# Side-chain changes in a minibinder against a bacterial Fido domain

The target was a bacterial Fido domain-containing protein, of which the sequence used may represent a single domain. The binding site combined a partly hydrophobic helical edge, an extended loop, and a second loop leading into a helix.

Target sequence: MQSAIVAGEFDGRTFDEDLLLELHRRICADLIPDIAGRWRTTDVVVGDHEPPAYPLVPQRMREYALDLQTRLASLPQEPDDLWLETLAFAEGRLLSIHPFADFNGRVSRVFVDLLTRVLRLPDVDPTPDAGEPTARYLTALRAADRNDWRALMDIWRRRIEEALP

Starting binder, 88 residues: DLEAILARASRSIALALIRMIARSPGVRVPGSVKVLVPSLEGDAWIMYVDPDFIREMREEIAEADPEDREFLQEFLDALKAKLEEERQ

Folding the sequences together gives this model.
Amino acid sequence: MQSAIVAGEFDGRTFDEDLLLELHRRICADLIPDIAGRWRTTDVVVGDHEPPAYPLVPQRMREYALDLQTRLASLPQEPDDLWLETLAFAEGRLLSIHPFADFNGRVSRVFVDLLTRVLRLPDVDPTPDAGEPTARYLTALRAADRNDWRALMDIWRRRIEEALP
Amino acid sequence: DLEAILARASRSIALALIRMIARSPGVRVPGSVKVLVPSLEGDAWIMYVDPDFIREMREEIAEADPEDREFLQEFLDALKAKLEEERQ
């Protein structure tokens, strides 16, 4: 996956459900072809979070993509809190919907990495540290389930600051 | 307990279960039992088990690698016990 990104394979792609399906296919088709590049057809749980029932996933992903496009089109030229909120939305809402049967975290990290490249942000490491940072990340994801982006925005601020030279 | 059994699943078992779940309807029917199956990333699939699923699982066990059959049979036996419990 990383070498395809470096080669520019995804350059110019719209950040939408078709890109997410392609990323998922690329990530897991060799391992689990039965789920690759498809929305889940079963229900899932993520800790205490219950994502949408599987028949709702296609519509929720369409709404997600349209909202993301609107947010991206509305970004000011100078990076500010709206940039952080857009990154928090892109990561948090995607994981809240949990649209795949597996590899939602892996797809999310690649999708968001592509987004940071288009926004010309530094290469960030979205991997949570063990212990307290992991608990803070999980708490931020649960707040994002309620459309409260503030904690995840703080995590994004730190990721960007730590990636700067 | 089903959770305890699943916690011991090898990677090949986890892949087999995910394939079975991916091919099964994600619909609860009367008399089915809800089972949480760990995904590869550590989230959980919701699987609904009924007698038809038990029959399909027997076929999967017969075709499974020998090293996985004992585990899958243990899991199947626990599923059957859970279904019997639900009917009471």

The binder's second helix lay against target L31, I32 and D34, its second strand paired with target residues 43 to 45, and the loop before that strand met target residues 102 to 106. All structures and effects on binding were computed, not measured. Each round was compared with the baseline, the best design up to that point.

## 1. E41M

Binder loop residue E41 was changed to methionine. The glutamate had hydrogen-bonded to the backbone of target N104, G105 and R106, packed against F103, and made a backbone hydrogen bond to D102, whose like charge lay nearby.

Predicted affinity was lower, and the baseline was kept. The variant could not be placed on the target with confidence. Consecutive backbone NH groups at the start of a helix often cradle an anion, and methionine probably failed to replace the carboxylate in that role.

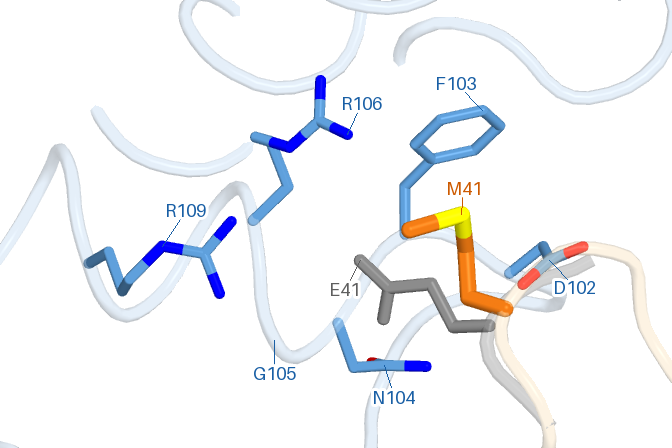
Binder change E41M beside target D102 to R106 and R109, with the old side chain gray, the new one orange and target residues blue. Here and below, any dashes link polar atoms that lie close in one sampled model; the text follows the consensus of the predictions, so the two can differ.

## 2. L15I/I46V

In the binder's second helix, L15 had packed against target L31 and I32. Strand residue I46 had paired with the backbone of target D43 and touched target D43, V44 and V45.

The pair raised predicted affinity and was carried forward. Binder I15 kept the same hydrophobic partners. Binder V46 packed only on target D43, but retained the pairing and added a backbone hydrogen bond to target T42. A smaller branched residue may have let the strand settle better, although neither change was tested alone.

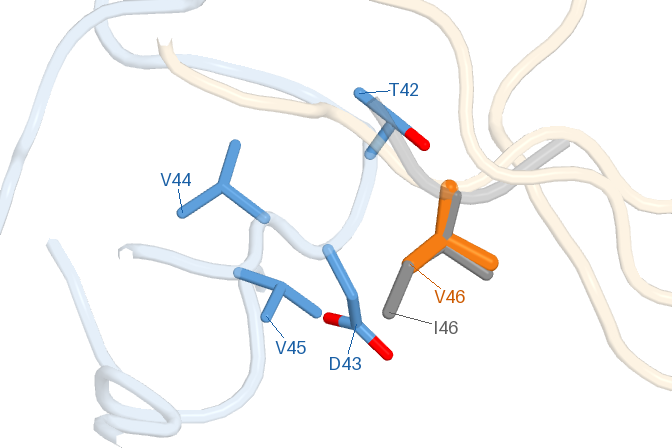
Binder change I46V with target T42, D43, V44 and V45.

## 3. W45H

Binder W45, on the same strand, had rested against target T42 and V44 in the baseline.

With histidine there, predicted affinity was higher, and the change was adopted. H45 hydrogen-bonded to target T42 and the backbone of A101 and packed on A101, while binder D43 gained packing against target H98. The smaller ring, able to donate and accept hydrogen bonds, probably suited this partly polar spot better.

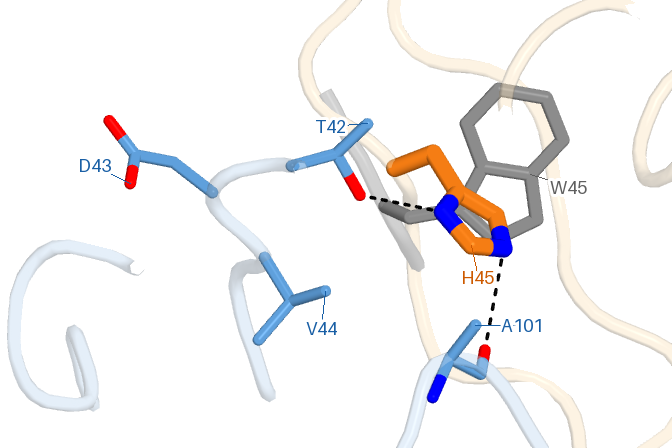
Binder change W45H with target T42, D43, V44 and A101.

## 4. A14L/A44Y

Binder A14, in the second helix, had no persistent target contact. Strand residue A44 had paired with target V45 through its backbone.

This variant had higher predicted affinity and became the baseline. L14 still made no steady contact and Y44 kept only the pairing. Binder D43 lost its packing on target H98, and binder H45 its hydrogen bond to target T42. The contacts did not explain the gain; better packing within the binder was one possibility.

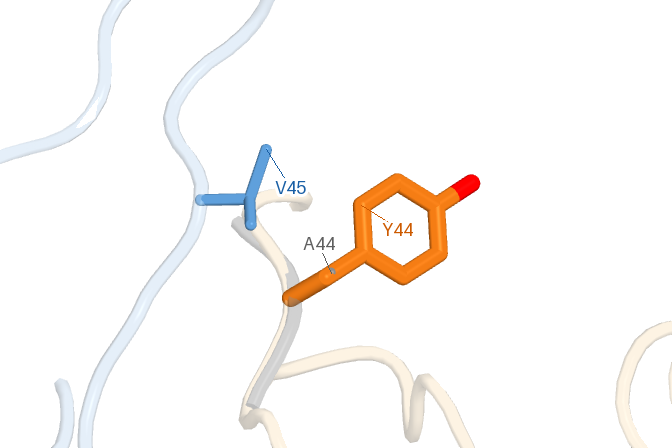
Binder change A44Y with target V45.

## 5. E41K

Lysine replaced binder E41, which had packed on target F103 and G105, hydrogen-bonded to the backbone of N104 to R106, and lain close to the negative charge of D102.

Predicted affinity fell sharply, and the change was discarded. No reliable bound arrangement emerged. A positive charge might complement target D102, but lysine cannot accept hydrogen bonds from backbone NH groups, which was probably the more important requirement.

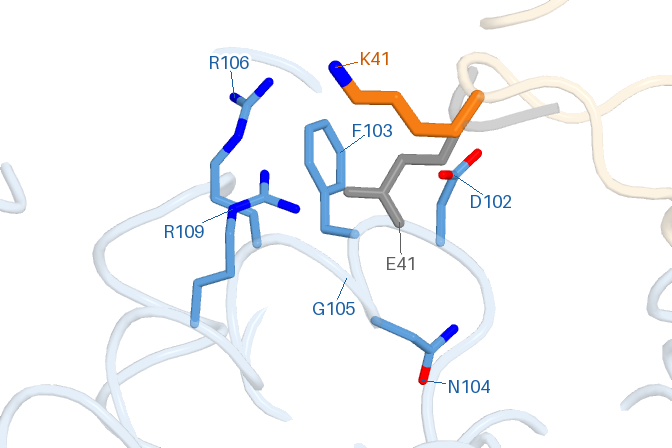
Binder change E41K with target D102 to R106 and R109.

## 6. I18R/R19A

Both changes lay in the binder's second helix. I18 had packed against target I32 and I35, and R19 had packed and formed a salt bridge with target D34.

The baseline stayed, as predicted affinity was much lower. Binder R18 still touched both isoleucines, reached target A101 and formed a salt bridge with D102. Binder A19 touched target D34 without the charge pairing. Burying a charge on a hydrophobic patch may have cost more than the new salt bridge returned, though the lost bridge could also have contributed.

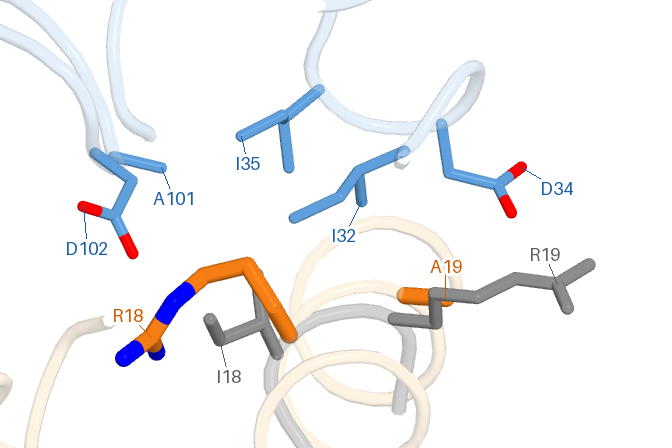
Binder changes I18R/R19A with target I32, D34, I35, A101 and D102.

## 7. V27D

Binder loop residue V27, which had no steady contact with the target, was changed to aspartate.

Predicted affinity was essentially unchanged, and valine was retained. D27 gained a hydrogen bond to target Y54. At the rim of an interface, such a bond may do little more than replace one with water.

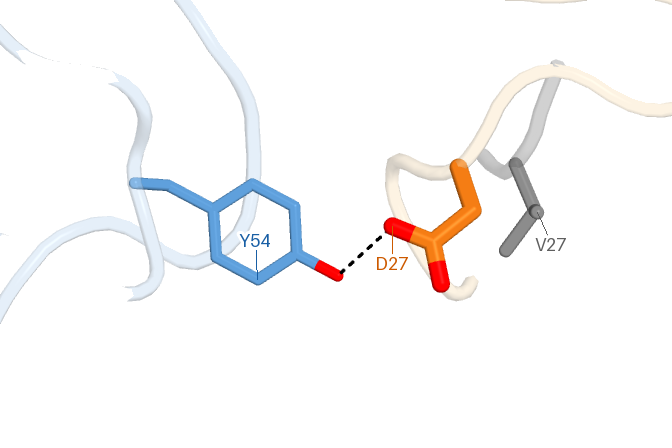
Binder change V27D with target Y54.

## 8. I18L/R19G/A22L/G26P

In the binder's second helix, I18 had packed on target I32 and I35, R19 had formed a salt bridge with target D34, and A22 had also touched D34. Binder G26, in the following loop, had only grazed target T42.

Together the changes gave higher predicted affinity, and all were kept. Binder L18 held both isoleucine contacts, G19 made no lasting contact, L22 lightly touched target D34, I35 and T41, and P26 packed against target Y54. Binder R23 lost its own salt bridge to target D34, and binder H45 its hydrogen bond to target A101.

Added nonpolar contact and a stiffer loop may have outweighed these losses, but no single change could be credited. The bridges to target D34 appeared dispensable here, which made I18R the likelier cause of the drop in round 6.

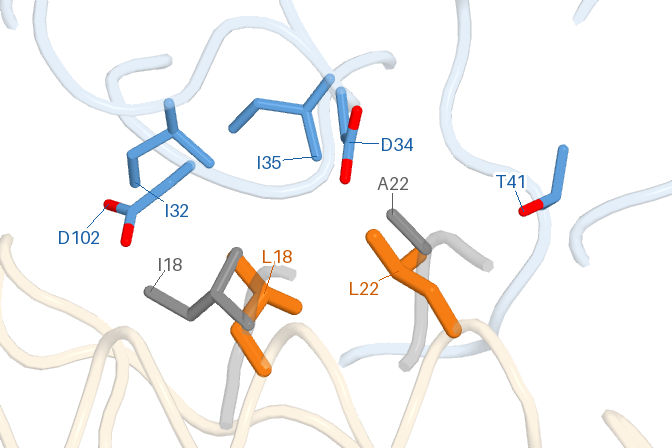
Binder changes I18L/A22L with target I32, D34, I35, T41 and D102.

## 9. L22F/Y44F/V46Q

Binder L22 had made light contact with target D34, I35 and T41. On the binder strand, Y44 had paired with target V45, while V46 had paired with target D43 and packed on it and V44.

A large drop in predicted affinity ruled the set out. Binder F22 packed against target I35, R40, T41 and A101, both strand pairings survived, and Q46 touched target D43 and V45. Binder R23 regained its bridge to target D34, but binder P26 lost target Y54 and binder E41 lost its packing on target G105. The bulky ring may have shifted the binder, or glutamine may have suited the strand less well than valine.

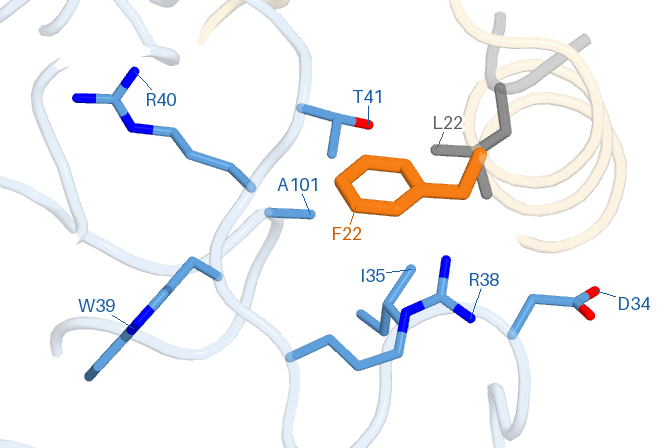
Binder change L22F with target D34, I35, R38 to T41 and A101.

## 10. I21V/S24A/P51D

Binder I21, in the second helix, had only brushed target T42. Neither S24 in the binder's adjoining loop nor P51 in its third helix had a steady target contact.

Predicted affinity rose, making this the new baseline. Binder V21 packed against target T42, A24 and D51 stayed out of contact, and binder H45 lost its packing on target A101. Valine may have fitted more snugly, but effects of the other changes on the binder's fold could not be excluded.

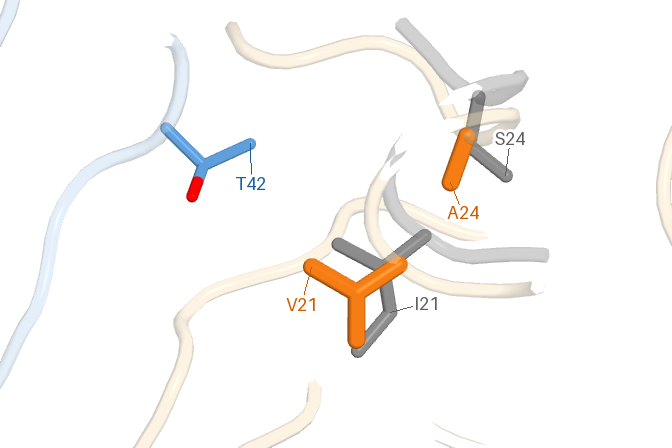
Binder changes I21V/S24A with target T42.

## 11. V21L/E41D/V46R

Binder V21 had packed on target T42, binder E41 had engaged the backbone of target N104 to R106, and binder V46 had lain against target D43 and V44.

The combination was predicted to have far lower affinity and was dropped. Binder L21 still touched target T42. Binder D41 kept the backbone hydrogen bonds but no longer packed on target G105. Binder R46 traded its packing for salt bridges to target D43 and E50, and binder L22 lost contact with target I35. The shorter acid may have reached the pocket only at a cost to the fit elsewhere, although the other changes could equally have been responsible.

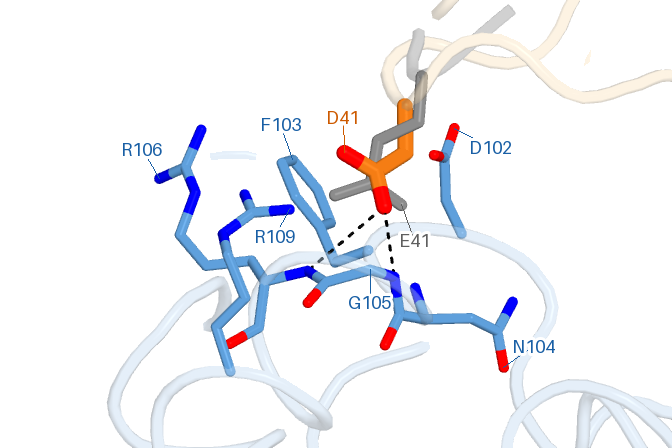
Binder change E41D with target D102 to R106 and R109.

## 12. L40Y/E41R

Binder L40 had packed on target D102 and F103 and made a backbone hydrogen bond to D102. Its neighbor E41 had occupied the pocket formed by target N104 to R106.

Predicted affinity was much lower, so neither change was kept. Binder Y40 packed on target L31, I32 and F103. Binder R41 kept its backbone bond to target D102 but lost the pocket hydrogen bonds and brought a positive charge near target R106. The earlier results at position 41 pointed to arginine as the likely cause, leaving the effect of tyrosine unresolved.

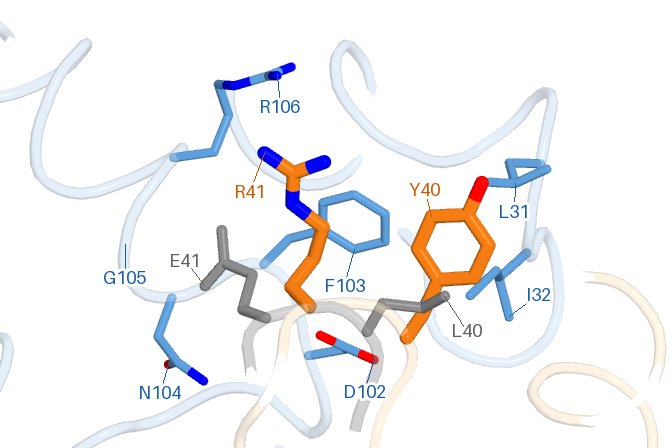
Binder changes L40Y/E41R with target L31, I32 and D102 to R106.

## 13. R11E/P26A

Binder R11, in the second helix, had made marginal contact with target L31, and loop residue P26 had packed against target Y54.

The baseline was retained because predicted affinity decreased. Binder E11 had no steady contact, while A26 still touched target Y54. These small differences did not clearly explain the result, though alanine may have left the loop more flexible and covered less of the aromatic ring.

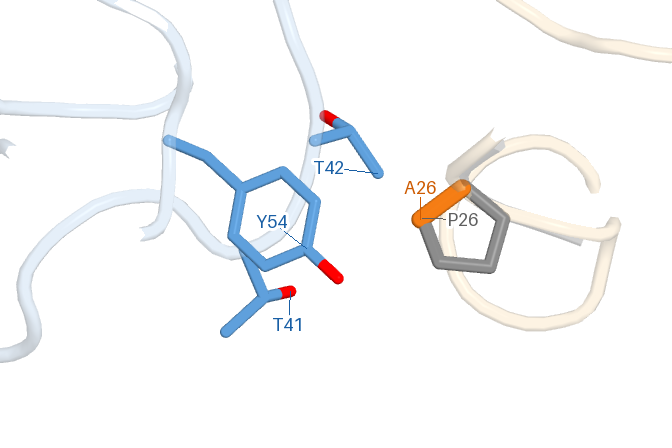
Binder change P26A with target T41, T42 and Y54.

## 14. P26Y/L36V

Binder P26 had rested on target Y54, and L36, in the binder's first strand, had lightly touched target V45.

Predicted affinity dropped steeply, and the pair was set aside. Without a confident model of the complex, new contacts could not be assigned. As with alanine, losing proline may have loosened the loop, but crowding by tyrosine or altered packing at position 36 was also possible.

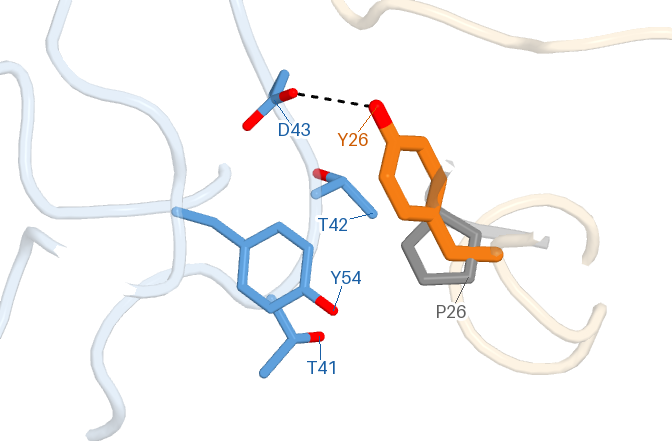
Binder change P26Y with target T41, T42, D43 and Y54.

## 15. R11T/L18V/E41R

Binder R11 had grazed target L31, binder L18 had packed on target I32 and I35, and binder E41 had hydrogen-bonded to target N104 to R106.

The result was a far lower predicted affinity, and the baseline stood. Binder T11 made no steady contact, and V18 reached only target I32. Binder R41 again lacked the pocket hydrogen bonds and lay near target R106 and R109. Binder V21 and L40 also lost their packing. Charge repulsion and thinner hydrophobic contact probably both contributed.

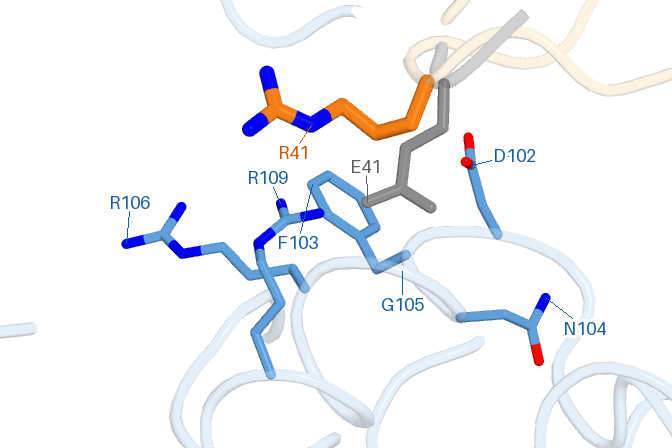
Binder change E41R with target D102 to R106 and R109.

## 16. E41I

Isoleucine replaced binder E41, which had combined its hydrogen bonds to the target backbone with packing on target F103 and G105.

Predicted affinity was far lower, and glutamate was retained. The model found no dependable placement for the binder. As with methionine, a nonpolar side chain presumably left the target's backbone NH groups without a partner.

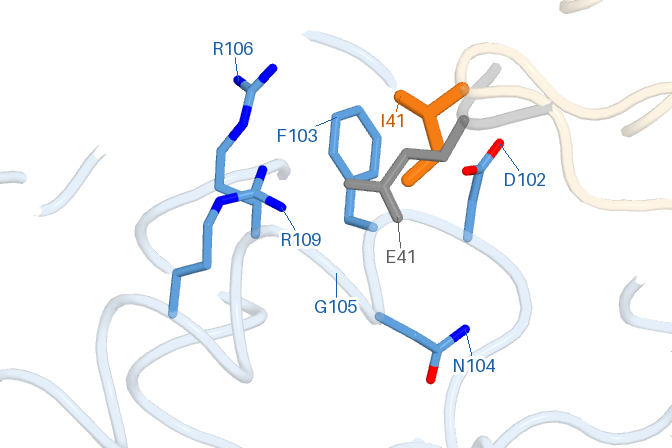
Binder change E41I with target D102 to R106 and R109.

## 17. R11Y/I15A

In the binder's second helix, R11 had been in slight contact with target L31, while I15 had packed against target L31 and I32.

These changes lowered predicted affinity and were not adopted. Binder Y11 only skimmed target L31 and F103, and A15 only skimmed I32, although binder L40 gained packing on target I32. Alanine was probably too small to cover the hydrophobic patch, and tyrosine did not appear to compensate.

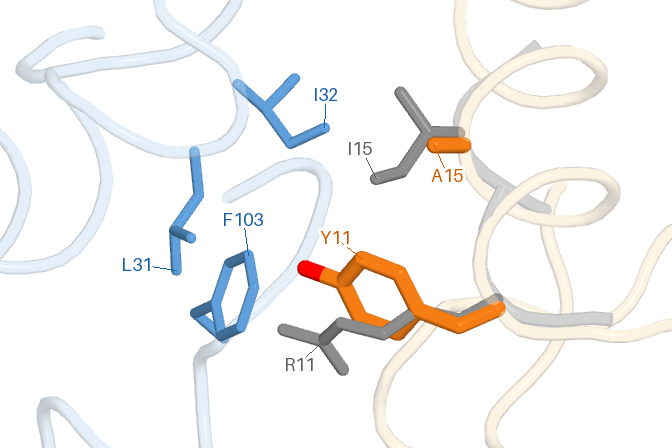
Binder changes R11Y/I15A with target L31, I32 and F103.

## The best design and what the target favored

The best design came from round 10 and carried A14L/L15I/I18L/R19G/I21V/A22L/S24A/G26P/A44Y/W45H/I46V/P51D. Its predicted affinity was much higher than that of the starting binder, and its interface was modelled with confidence.

Final sequence: DLEAILARASRSILIALLGMVLRAPPVRVPGSVKVLVPSLEGDYHVMYVDDDFIREMREEIAEADPEDREFLQEFLDALKAKLEEERQ

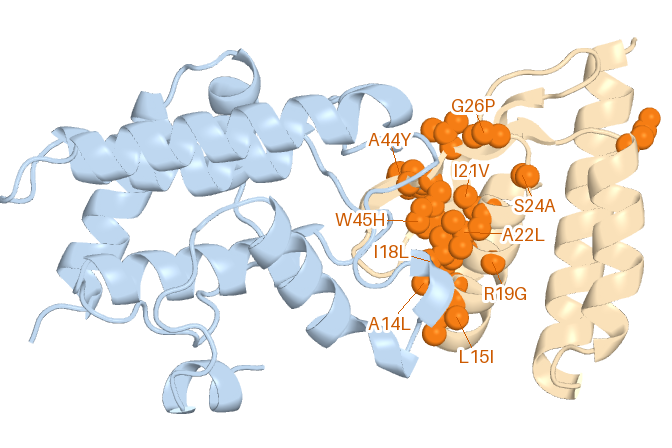
The final complex, with the target pale blue, the binder pale orange and side chains that differ from the start shown as orange spheres.

Above all, the predictions favored glutamate at binder position 41, hydrogen-bonded to the backbone of target N104, G105 and R106 despite the nearby D102. Every variant that replaced it had lower predicted affinity, although aspartate and arginine were tried only alongside other changes. Next to it, binder L40 packed on target D102 and F103.

Along the binder helix, the predictions favored medium-sized aliphatic residues: I15 on target L31 and I32, L18 on I32 and I35, V21 on T42, and L22 on I35. Proline at binder position 26 met target Y54. On the strand, binder Y44 and V46 paired through their backbones with target V45 and D43, respectively, and binder D43 hydrogen-bonded to target H98. Histidine was preferred to tryptophan at binder position 45 and hydrogen-bonded to the backbone of target A101 in the final model.

The predictions argued against nonpolar or positive residues at binder position 41. Less directly, since these changes came in groups, they disfavored a charge at 18, smaller side chains at 15 or 18, an aromatic ring at 22, loss of proline at 26, and long polar residues at 46. New salt bridges did not rescue variants that disturbed the glutamate pocket or the hydrophobic packing.